Engineer: The target is a DUF3489 domain-containing protein from an uncultured Erythrobacter species: MSKKAKLIQLMKRKEGVSLADASKALEWQPHTVRAAISRLRKDGHAIELTNTAKGNRYVLKAGDDA

The starting design is an antibody Fv: VH: QVQLQESGPGLVEPSGTLSLTCAVSGGSVTSGHFWTWVRQTPGTGLEWIGEIYAGEYTFYNPSLKSRVTISVDKSKNQFSLKLSSVIAADTAAYYCARKGNDLTAFAYWGQGTLVTVSS VL: DIQMTQSPSSLSASVGDRVSITCRASQNIDDDLNWYQQKPGKAPKLLINAASTLQSGVPSRVSGSGSGTDFTLTISSLQSEDFATYYCQQYYSLPYTFGQGTKVEIK

Structure prediction before any mutation:
């Protein structure tokens, strides 16, 4: 599984993933995680940064059906 | 509504390659959804094979990973399953499916197609 | 892999009976559990996601409960269309895994 696929897997969880947890799980620097997320957003993937009780988390949202 | 329909040969020789296609209508295979293959046998029950997210990122069951490929044909709005080096235990009903909008459960299913591995 | 174990494997019941099917996960899966119904020759039909969230068009006599490792599907008053096989499925981690099924038969 590529590290980008693993990032998608982490963000699709209901609670998403924090930058710190994604950085640790992928063995990437935080700026590398942010760059990968920026590229995914540029490619049209719906990724929201959501305030939760556990802090800010990146959450993958479903695309439109149309 | 999203609709899914499997197609492909129902008979595959041992050691050959199982090849199925799922036609999608009412949605796009490159949208931000997970396009999934599941199989079912009386012996092993329901088994998640793998899925492709947004036509690009693949996730495979480790039990099948060395033999499985899931891919997309954007121009035909289809996604496909290839399973190489098949054995009798790969005889099953094969379903394509998609998760609902909350990305939790398989809300949409094809009707299923039986694939038999026989000599 | 997370193993999902259903109980019982089969049951016989009459129209109007209350039936319960259990599903046990080999580790904590929070509420990341789905229930499906399947009739012979048909694809599975989603009934419940997130342990207890009833899908649109599913009759209110069907309900789900549980969290962690122990989950229950209940049909409060069995109808003729409820004779089918029921499967639980976890989506907490990959690979997604299904229970072995519970066949509900007419007595």
């Amino acid at each position: 599984m590529s590290k980008k696929a693993k990032l998608i897997q982490l963000m699709k969880r209901k609670e998403g993933v924090s930058l710190a947890d994604a950085s640790k799980a992928l063995e990437w620097q935080p700026h590398t995680v942010r760059a990968a997320i920026s590229r995914l957003r540029k490619d049209g993937h719906a990724i929201e940064l959501t305030n939760t009780a556990k802090g800010n988390r990146y959450v993958l949202k479903a695309g439109d059906d149309a | 509504q999203v609709q899914l329909q499997e197609s492909g040969p129902g008979l595959v020789e041992p050691s050959g390659t199982l090849s199925l296609t799922c036609a999608v209508s009412g949605g796009s295979v490159t949208s931000g959804h997970f396009w999934t293959w599941v199989r079912q046998t009386p012996g092993t029950g329901l088994e998640w094979i793998g899925e492709i997210y947004a036509g690009e990122y693949t996730f495979y069951n480790p039990s099948l990973k060395s033999r499985v490929t899931i891919s997309v044909d954007k121009s035909k709005n289809q996604f496909s399953l290839k399973l190489s080096s098949v054995i009798a235990a790969d005889t099953a009903a094969y379903y394509c499916a998609r998760k609902g909008n909350d990305l939790t459960a398989f809300a949409y299913w094809g009707q299923g197609t039986l694939v038999t591995v026989s000599s | 892999d997370i193993q999902m174990t259903q109980s019982p494997s089969s049951l016989s019941a009459s129209v109007g009976d209350r039936v319960s099917i259990t599903c046990r996960a080999s580790q904590n899966i929070d509420d990341d559990l789905n229930w499906y119904q399947q009739k012979p020759g048909k694809a599975p039909k989603l009934l419940i996601n997130a342990a207890s969230t009833l899908q649109s068009g599913v009759p209110s006599r069907v309900s789900g409960s549980g969290s962690g490792t122990d989950f229950t599907l209940t049909i409060s008053s069995l109808q003729s269309e409820d004779f089918a096989t029921y499967y639980c499925q976890q989506y907490y981690s990959l690979p997604y895994t299904f229970g072995q099924g519970t066949k509900v038969e007419i007595k």

How does it sit on the target?

Analyst: Every structure and binding effect here is computed, not measured. Numbering runs sequentially along each chain, without an antibody scheme.

Heavy-chain F34, Y53, Y57 and F59 cover a largely hydrophobic target surface around helix residues A5 and I8 and strand residue L60. Heavy-chain L103 lies against target L60 and A62. Target K12 forms a salt bridge with heavy-chain E51 and a hydrogen bond with light-chain Y96, and is also near positively charged heavy-chain K99. At the target's tail, heavy-chain G32 and H33 hydrogen-bond to the G63 backbone, while heavy-chain H33 and R98 engage D65. This design is our first reference.

Engineer: What happens with heavy-chain G32A and T104Y?

Analyst: Computed binding goes down sharply. In the reference, G32 in CDR-H1 bonds backbone to backbone with target G63, and T104 in CDR-H3 has no lasting contact. Both mutations add bulk, but the new design cannot be placed reliably, so contacts cannot explain the drop.

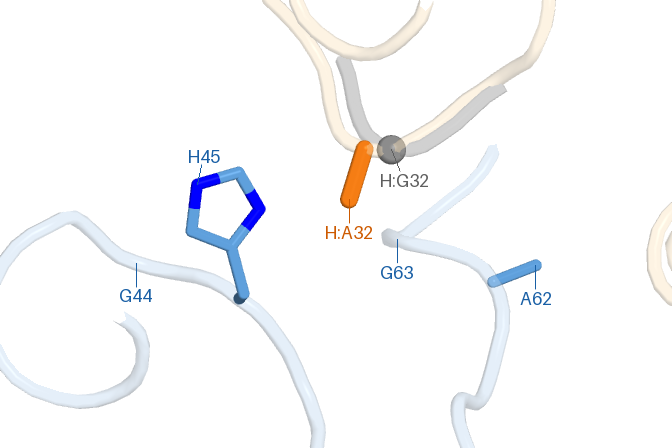
Heavy-chain G32A near target G44, H45, A62 and G63, with the old side chain gray, the new one orange and target residues blue. In every panel, a dashed line is a polar contact in that particular model; only those that persist from model to model count as bonds in the text.

Engineer: And heavy-chain E51Q, T58D and F59Q, all in CDR-H2?

Analyst: They are predicted to destabilize the complex severely, and the binding position becomes uncertain. E51Q removes the charge paired with target K12, F59Q replaces the ring covering target M1, A5 and I8 with a polar amide, and T58D adds an acid where threonine grazed target A5. Any of these could contribute.

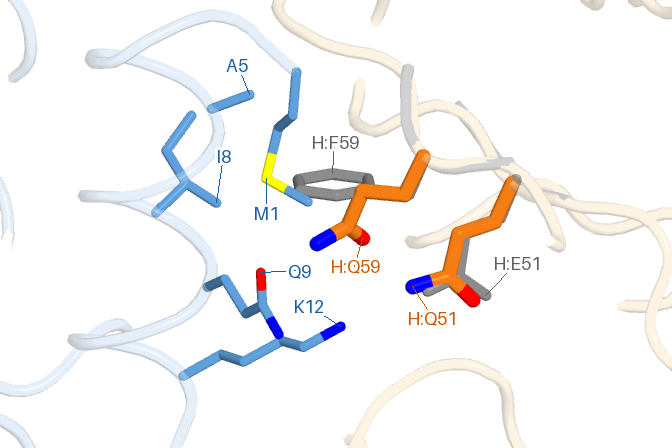
Heavy-chain F59Q and E51Q, laid onto the earlier design's pose, with target M1, A5, I8, Q9 and K12.

Engineer: What about heavy-chain T104Y with light-chain D30K?

Analyst: Computed binding stays about level, so the reference stands. Neither old residue had a steady contact. Y104 reaches target K14, resting against it and hydrogen-bonding to its backbone, while K30 lands near the like charge of target R13. A gain and a repulsion may be cancelling.

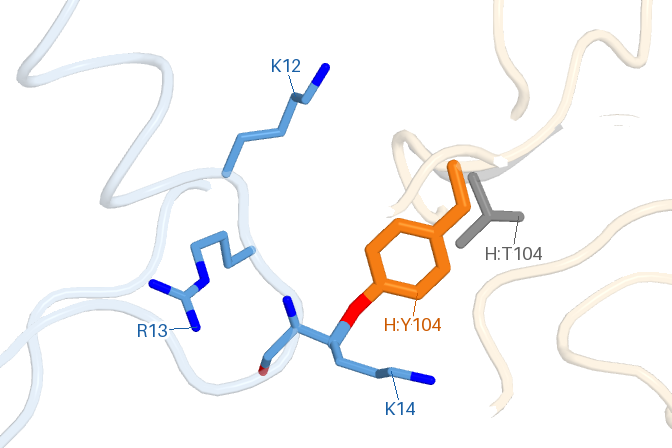
Heavy-chain T104Y beside target K12, R13 and K14.

Engineer: Suppose heavy-chain T104Y comes with heavy-chain H33Q instead.

Analyst: Computed binding goes down. Y104 still meets target K14, but Q33 only skims the tail, losing the histidine's hydrogen bonds to target G63 and D65. That loss is the likelier cause, though the mutation is not isolated.

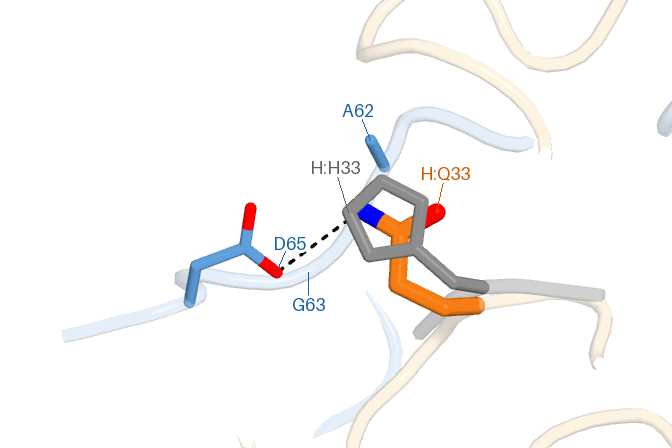
Heavy-chain H33Q with target A62, G63 and D65.

Engineer: How does heavy-chain G32A fare with light-chain D32N?

Analyst: The predicted destabilization is large, with no dependable placement on the target. Light-chain D32 had no steady contact to lose. Heavy-chain G32A has now appeared twice with this result, suggesting that the starting design accommodates the extra methyl group near target G63 poorly.

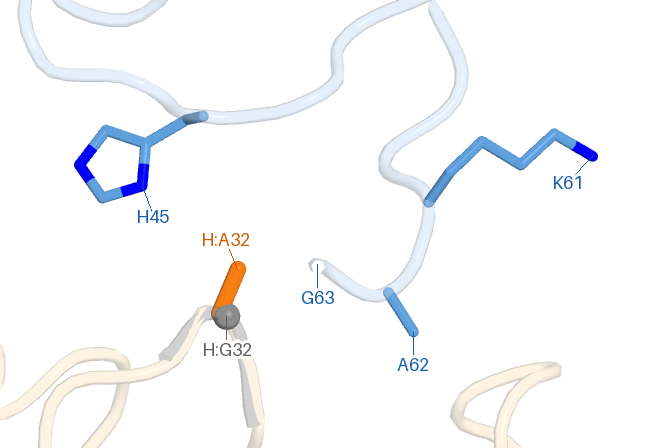
Heavy-chain G32A among target H45, K61, A62 and G63.

Engineer: And heavy-chain K99H with light-chain D32N?

Analyst: Computed binding goes up strongly, and this becomes the reference. K99 in CDR-H3 held a positive charge near target K12, whereas the mostly neutral histidine touches that lysine and hydrogen-bonds to it. N32 in CDR-L1 now brushes target K14 and E15. Relief of repulsion at K12 is a plausible explanation, but the pair shares the credit.

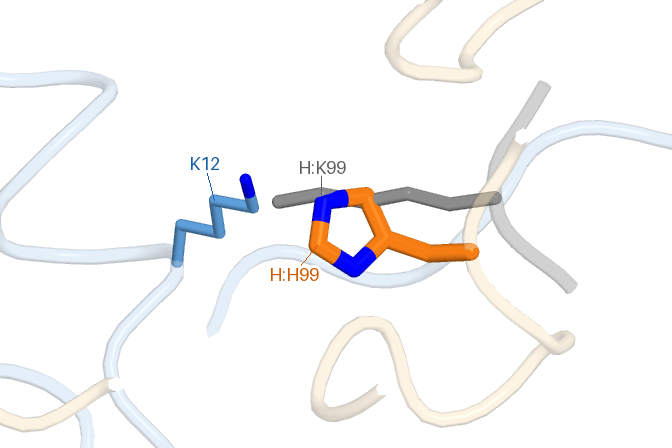
Heavy-chain K99H next to target K12.

Engineer: What do heavy-chain G32A and T104Y do on this reference?

Analyst: Here they are predicted to stabilize the complex, and both carry forward into a new reference. A32 keeps the backbone bond to target G63. Y104, replacing a threonine without steady contact, lies along target K14 and hydrogen-bonds to the K12 backbone, while heavy-chain H99 loses its contacts with K12.

The same pair sharply lowered computed binding in the starting design, so its effect depends on the background. Perhaps easing the repulsion at target K12 lets the loops accommodate it.

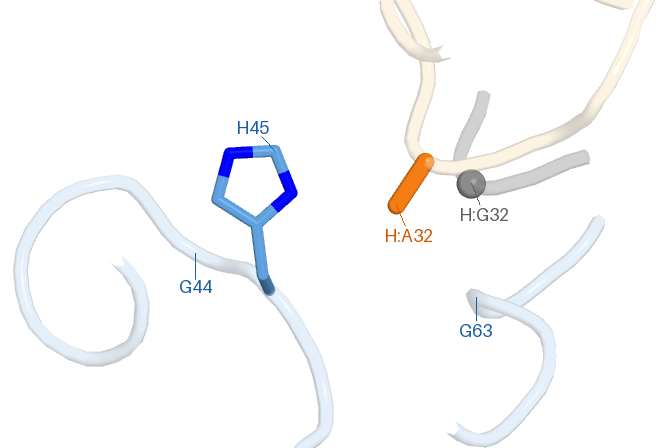
Heavy-chain G32A with target G44, H45 and G63.

Engineer: What follows from heavy-chain F59L and R98G?

Analyst: A steep fall in computed binding. The smaller L59 retains target M1, A5 and Q9 but loses I8. Glycine removes the salt bridge to target D65, and heavy-chain H33 also loses its bonds to target G63 and D65. New light-chain contacts with target K14 do not compensate. The loss could come from the helix, the tail or both.

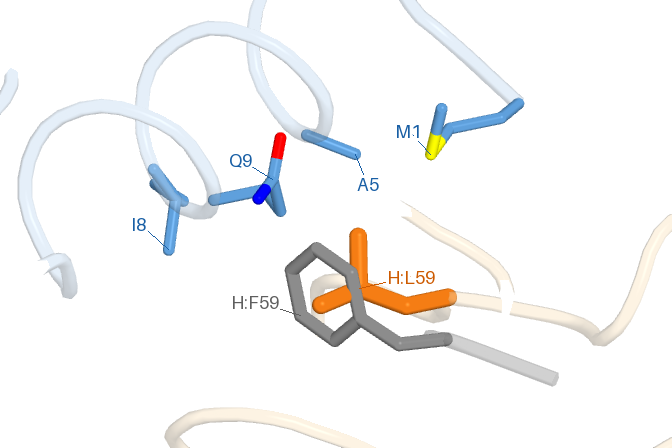
Heavy-chain F59L against target M1, A5, I8 and Q9.

Engineer: How about heavy-chain A54S with light-chain N32S and Y92L?

Analyst: That design is predicted to destabilize the complex. S54 grazes target H45 just as alanine did. The shorter S32 gives up the asparagine's contact with target K14, and L92 loses the tyrosine's faint touch on target R13. Thinner coverage of that loop may be the cost.

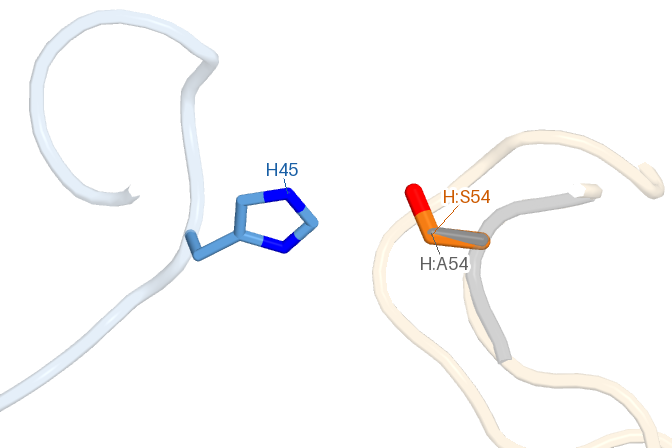
Heavy-chain A54S beside target H45.

Engineer: And heavy-chain Y53F and L103Q with light-chain Y96F?

Analyst: Computed binding goes down a long way. Both phenylalanines touch the target but lack tyrosine's hydroxyl, so the hydrogen bonds from position 53 to target H45 and from 96 to target K12 disappear. Polar Q103 abandons most of leucine's contact with target K12, L60, K61 and A62. Heavy-chain E56 and D102 also end up near target acids D43 and D64, respectively. No single cause can be separated out.

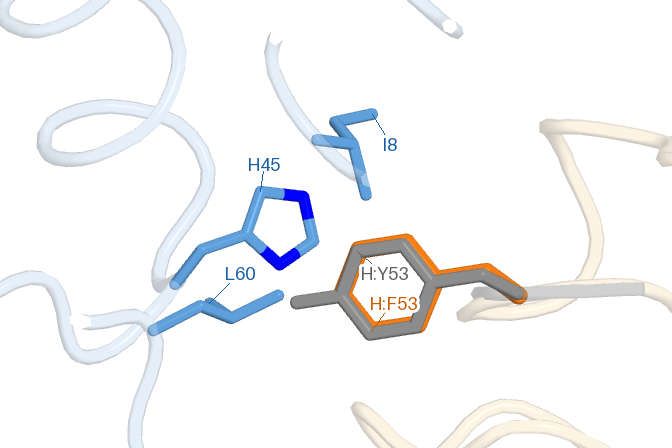
Heavy-chain Y53F with target I8, H45 and L60.

Engineer: What do heavy-chain Y57V and L103G give?

Analyst: Little change in computed binding, and the reference stays. V57 keeps target A5 and I8 but loses K4, which forms a salt bridge with heavy-chain E56 instead. G103 sheds nearly all the leucine's contacts. New contacts with target D64 and D65 may offset this and the losses at target G63 and K14.

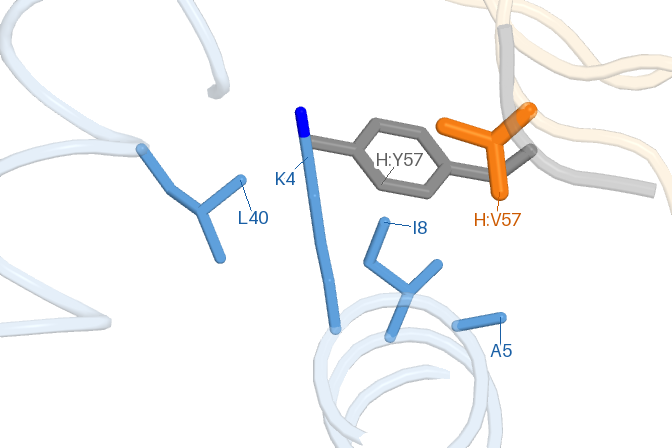
Heavy-chain Y57V near target K4, A5, I8 and L40.

Engineer: What about light-chain D30K, N32Q and P95K?

Analyst: Computed binding goes up, making this the reference. K30 gains a salt bridge to target E15 where aspartate had no steady contact, although it is also near target K54. Q32 keeps the contact with target K14, and K95, like the proline, stays off the target. Heavy-chain Y104 and light-chain L94 gain contact with target R13, while light-chain D31 loses its salt bridge to target K14. The E15 pairing may help, but D30K is not isolated and appeared earlier in a design with no gain.

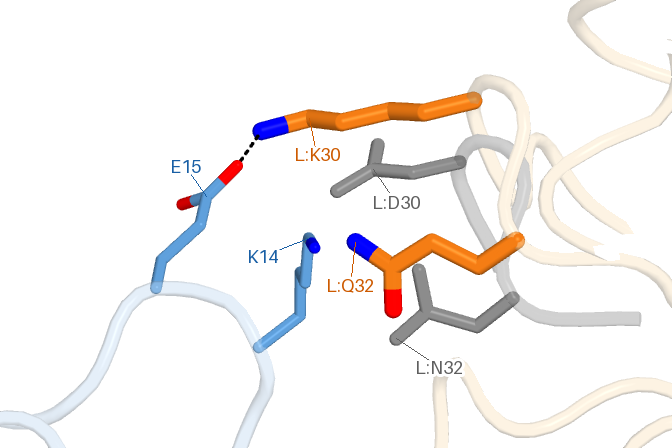
Light-chain N32Q and D30K with target K14 and E15.

Engineer: And heavy-chain L103M with light-chain L94F and Y96R?

Analyst: They are predicted to leave the complex about as stable as the reference. M103 keeps target L60, K61 and A62 but loses K12. F94 retains target Q9 and trades R13 for K12. R96 replaces a hydrogen bond to target K12 with a nearby like charge, and the contacts do not explain why this shows no cost.

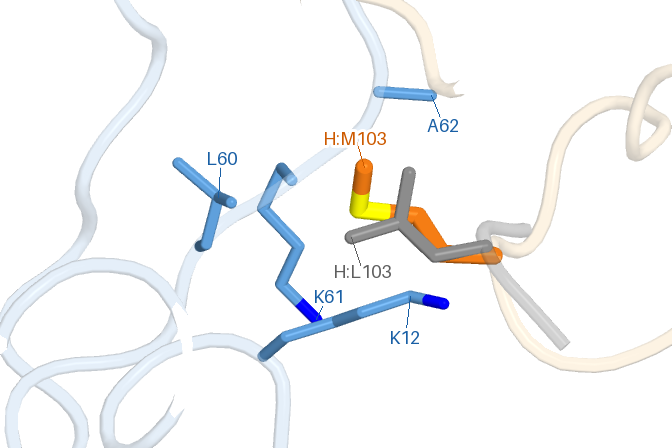
Heavy-chain L103M with target K12, L60, K61 and A62.

Engineer: How do heavy-chain Y57F and N101V compare?

Analyst: Computed binding hardly moves. F57 covers target K4, A5 and I8 as tyrosine does, so the hydroxyl seems dispensable. V101, like the asparagine, only skims target A62.

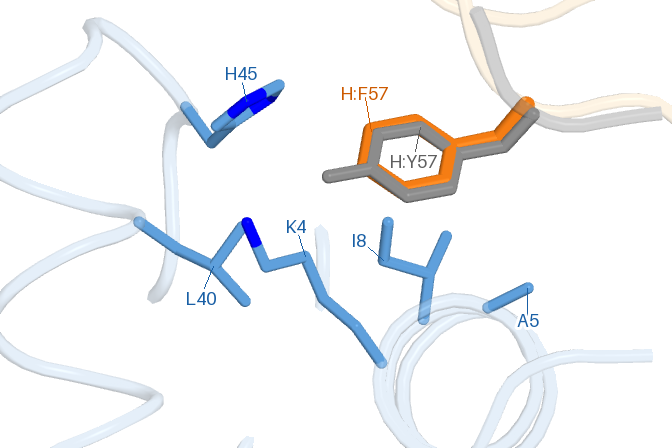
Heavy-chain Y57F among target K4, A5, I8, L40 and H45.

Engineer: And heavy-chain Y57F with Y104G?

Analyst: The predicted stability is essentially unchanged. F57 again keeps its contacts. Glycine loses the tyrosine's hydrogen bond to the target K12 backbone and its contact with K12, R13 and K14. The contacts do not explain this tolerance, which cautions against crediting Y104 alone for the earlier gain.

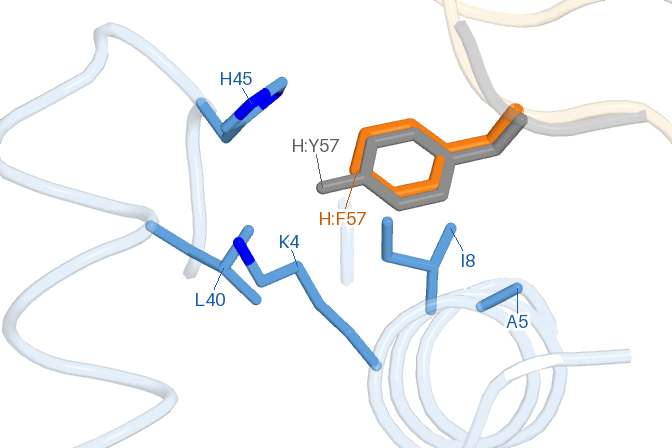
Heavy-chain Y57F beside target K4, A5, I8, L40 and H45.

Engineer: What happens with heavy-chain F34R and R98K?

Analyst: The complex is predicted to be greatly destabilized. R34 hydrogen-bonds to the target K12 backbone but loses the phenylalanine's contact with target L60, and it brings a charge to a largely hydrophobic site. K98 only grazes target D65, so even with the charge preserved the salt bridge goes. Lysine's shorter reach may matter, though F34R could equally account for the drop.

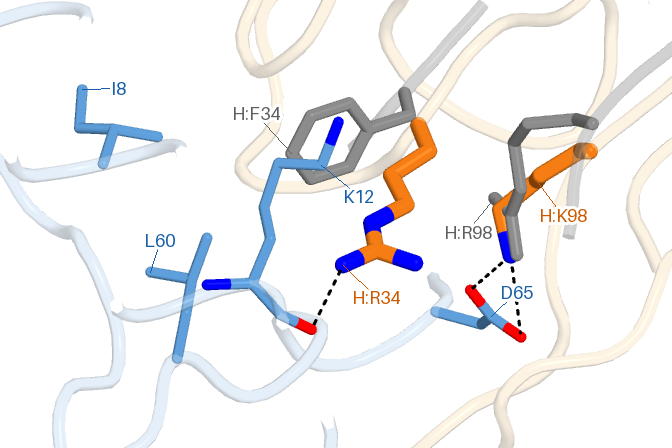
Heavy-chain F34R and R98K with target I8, K12, L60 and D65.

Engineer: And heavy-chain L103V with light-chain Y96R?

Analyst: Computed binding holds about steady. The shorter valine keeps target K12 and A62 but loses L60 and K61. R96 again swaps the hydrogen bond for a like charge near target K12, and heavy-chain Y104 gains a bond to the target R13 backbone, which may compensate.

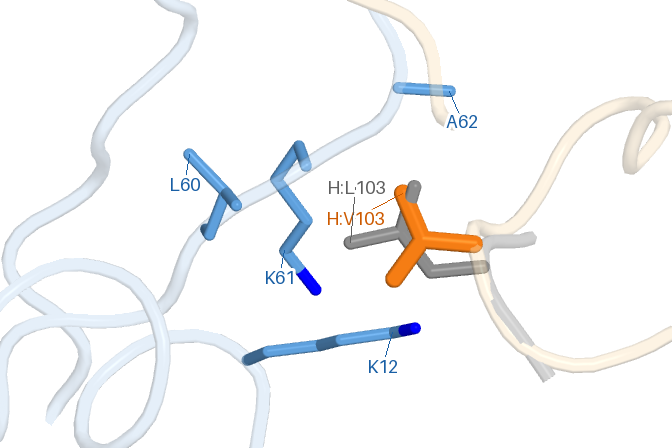
Heavy-chain L103V near target K12, L60, K61 and A62.

Engineer: Which design comes out best overall?

Analyst: The current reference, which differs from the start by heavy-chain G32A, K99H and T104Y and light-chain D30K, D32Q and P95K. Its computed binding is far above the starting design's, and its interface is confidently predicted.

Its sequence is: VH: QVQLQESGPGLVEPSGTLSLTCAVSGGSVTSAHFWTWVRQTPGTGLEWIGEIYAGEYTFYNPSLKSRVTISVDKSKNQFSLKLSSVIAADTAAYYCARHGNDLYAFAYWGQGTLVTVSS VL: DIQMTQSPSSLSASVGDRVSITCRASQNIKDQLNWYQQKPGKAPKLLINAASTLQSGVPSRVSGSGSGTDFTLTISSLQSEDFATYYCQQYYSLKYTFGQGTKVEIK

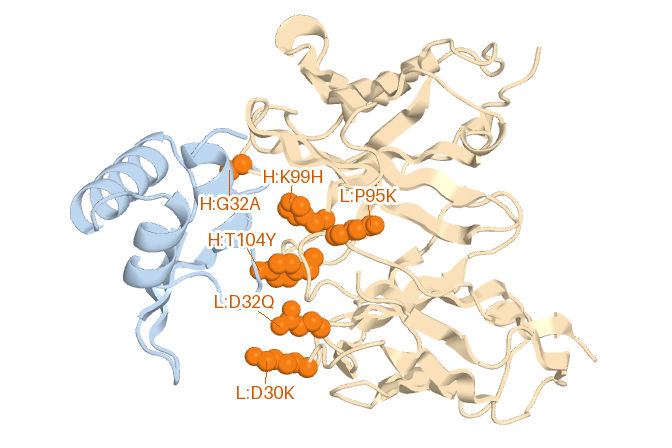
The whole final complex, with the target pale blue, the binder pale orange and side chains that differ from the start as orange spheres.

Engineer: So what does this target want from a binder?

Analyst: The predictions favor aromatic cover of the target surface around I8 and L60 by heavy-chain F34, Y53 and F59, with the Y53 hydroxyl reaching target H45. At the tail, they favor heavy-chain H33 and R98 holding target G63 and D65. Around target K12, they favor an acid at heavy-chain 51 and histidine over lysine at heavy-chain 99. For target K14 and E15, they favor an amide at light-chain 32 and, in the improved background, lysine at light-chain 30. These preferences are inferred from combined mutations.

Heavy-chain 57, 101, 103 and 104 appear more forgiving, and light-chain 96 tolerates arginine. The predictions argue against polar or charged replacements at heavy-chain 34 and 59, removing the tail's bonding partners, dropping the hydroxyls of heavy-chain Y53 and light-chain Y96 along with heavy-chain L103Q, and introducing heavy-chain G32A while heavy-chain K99 remains.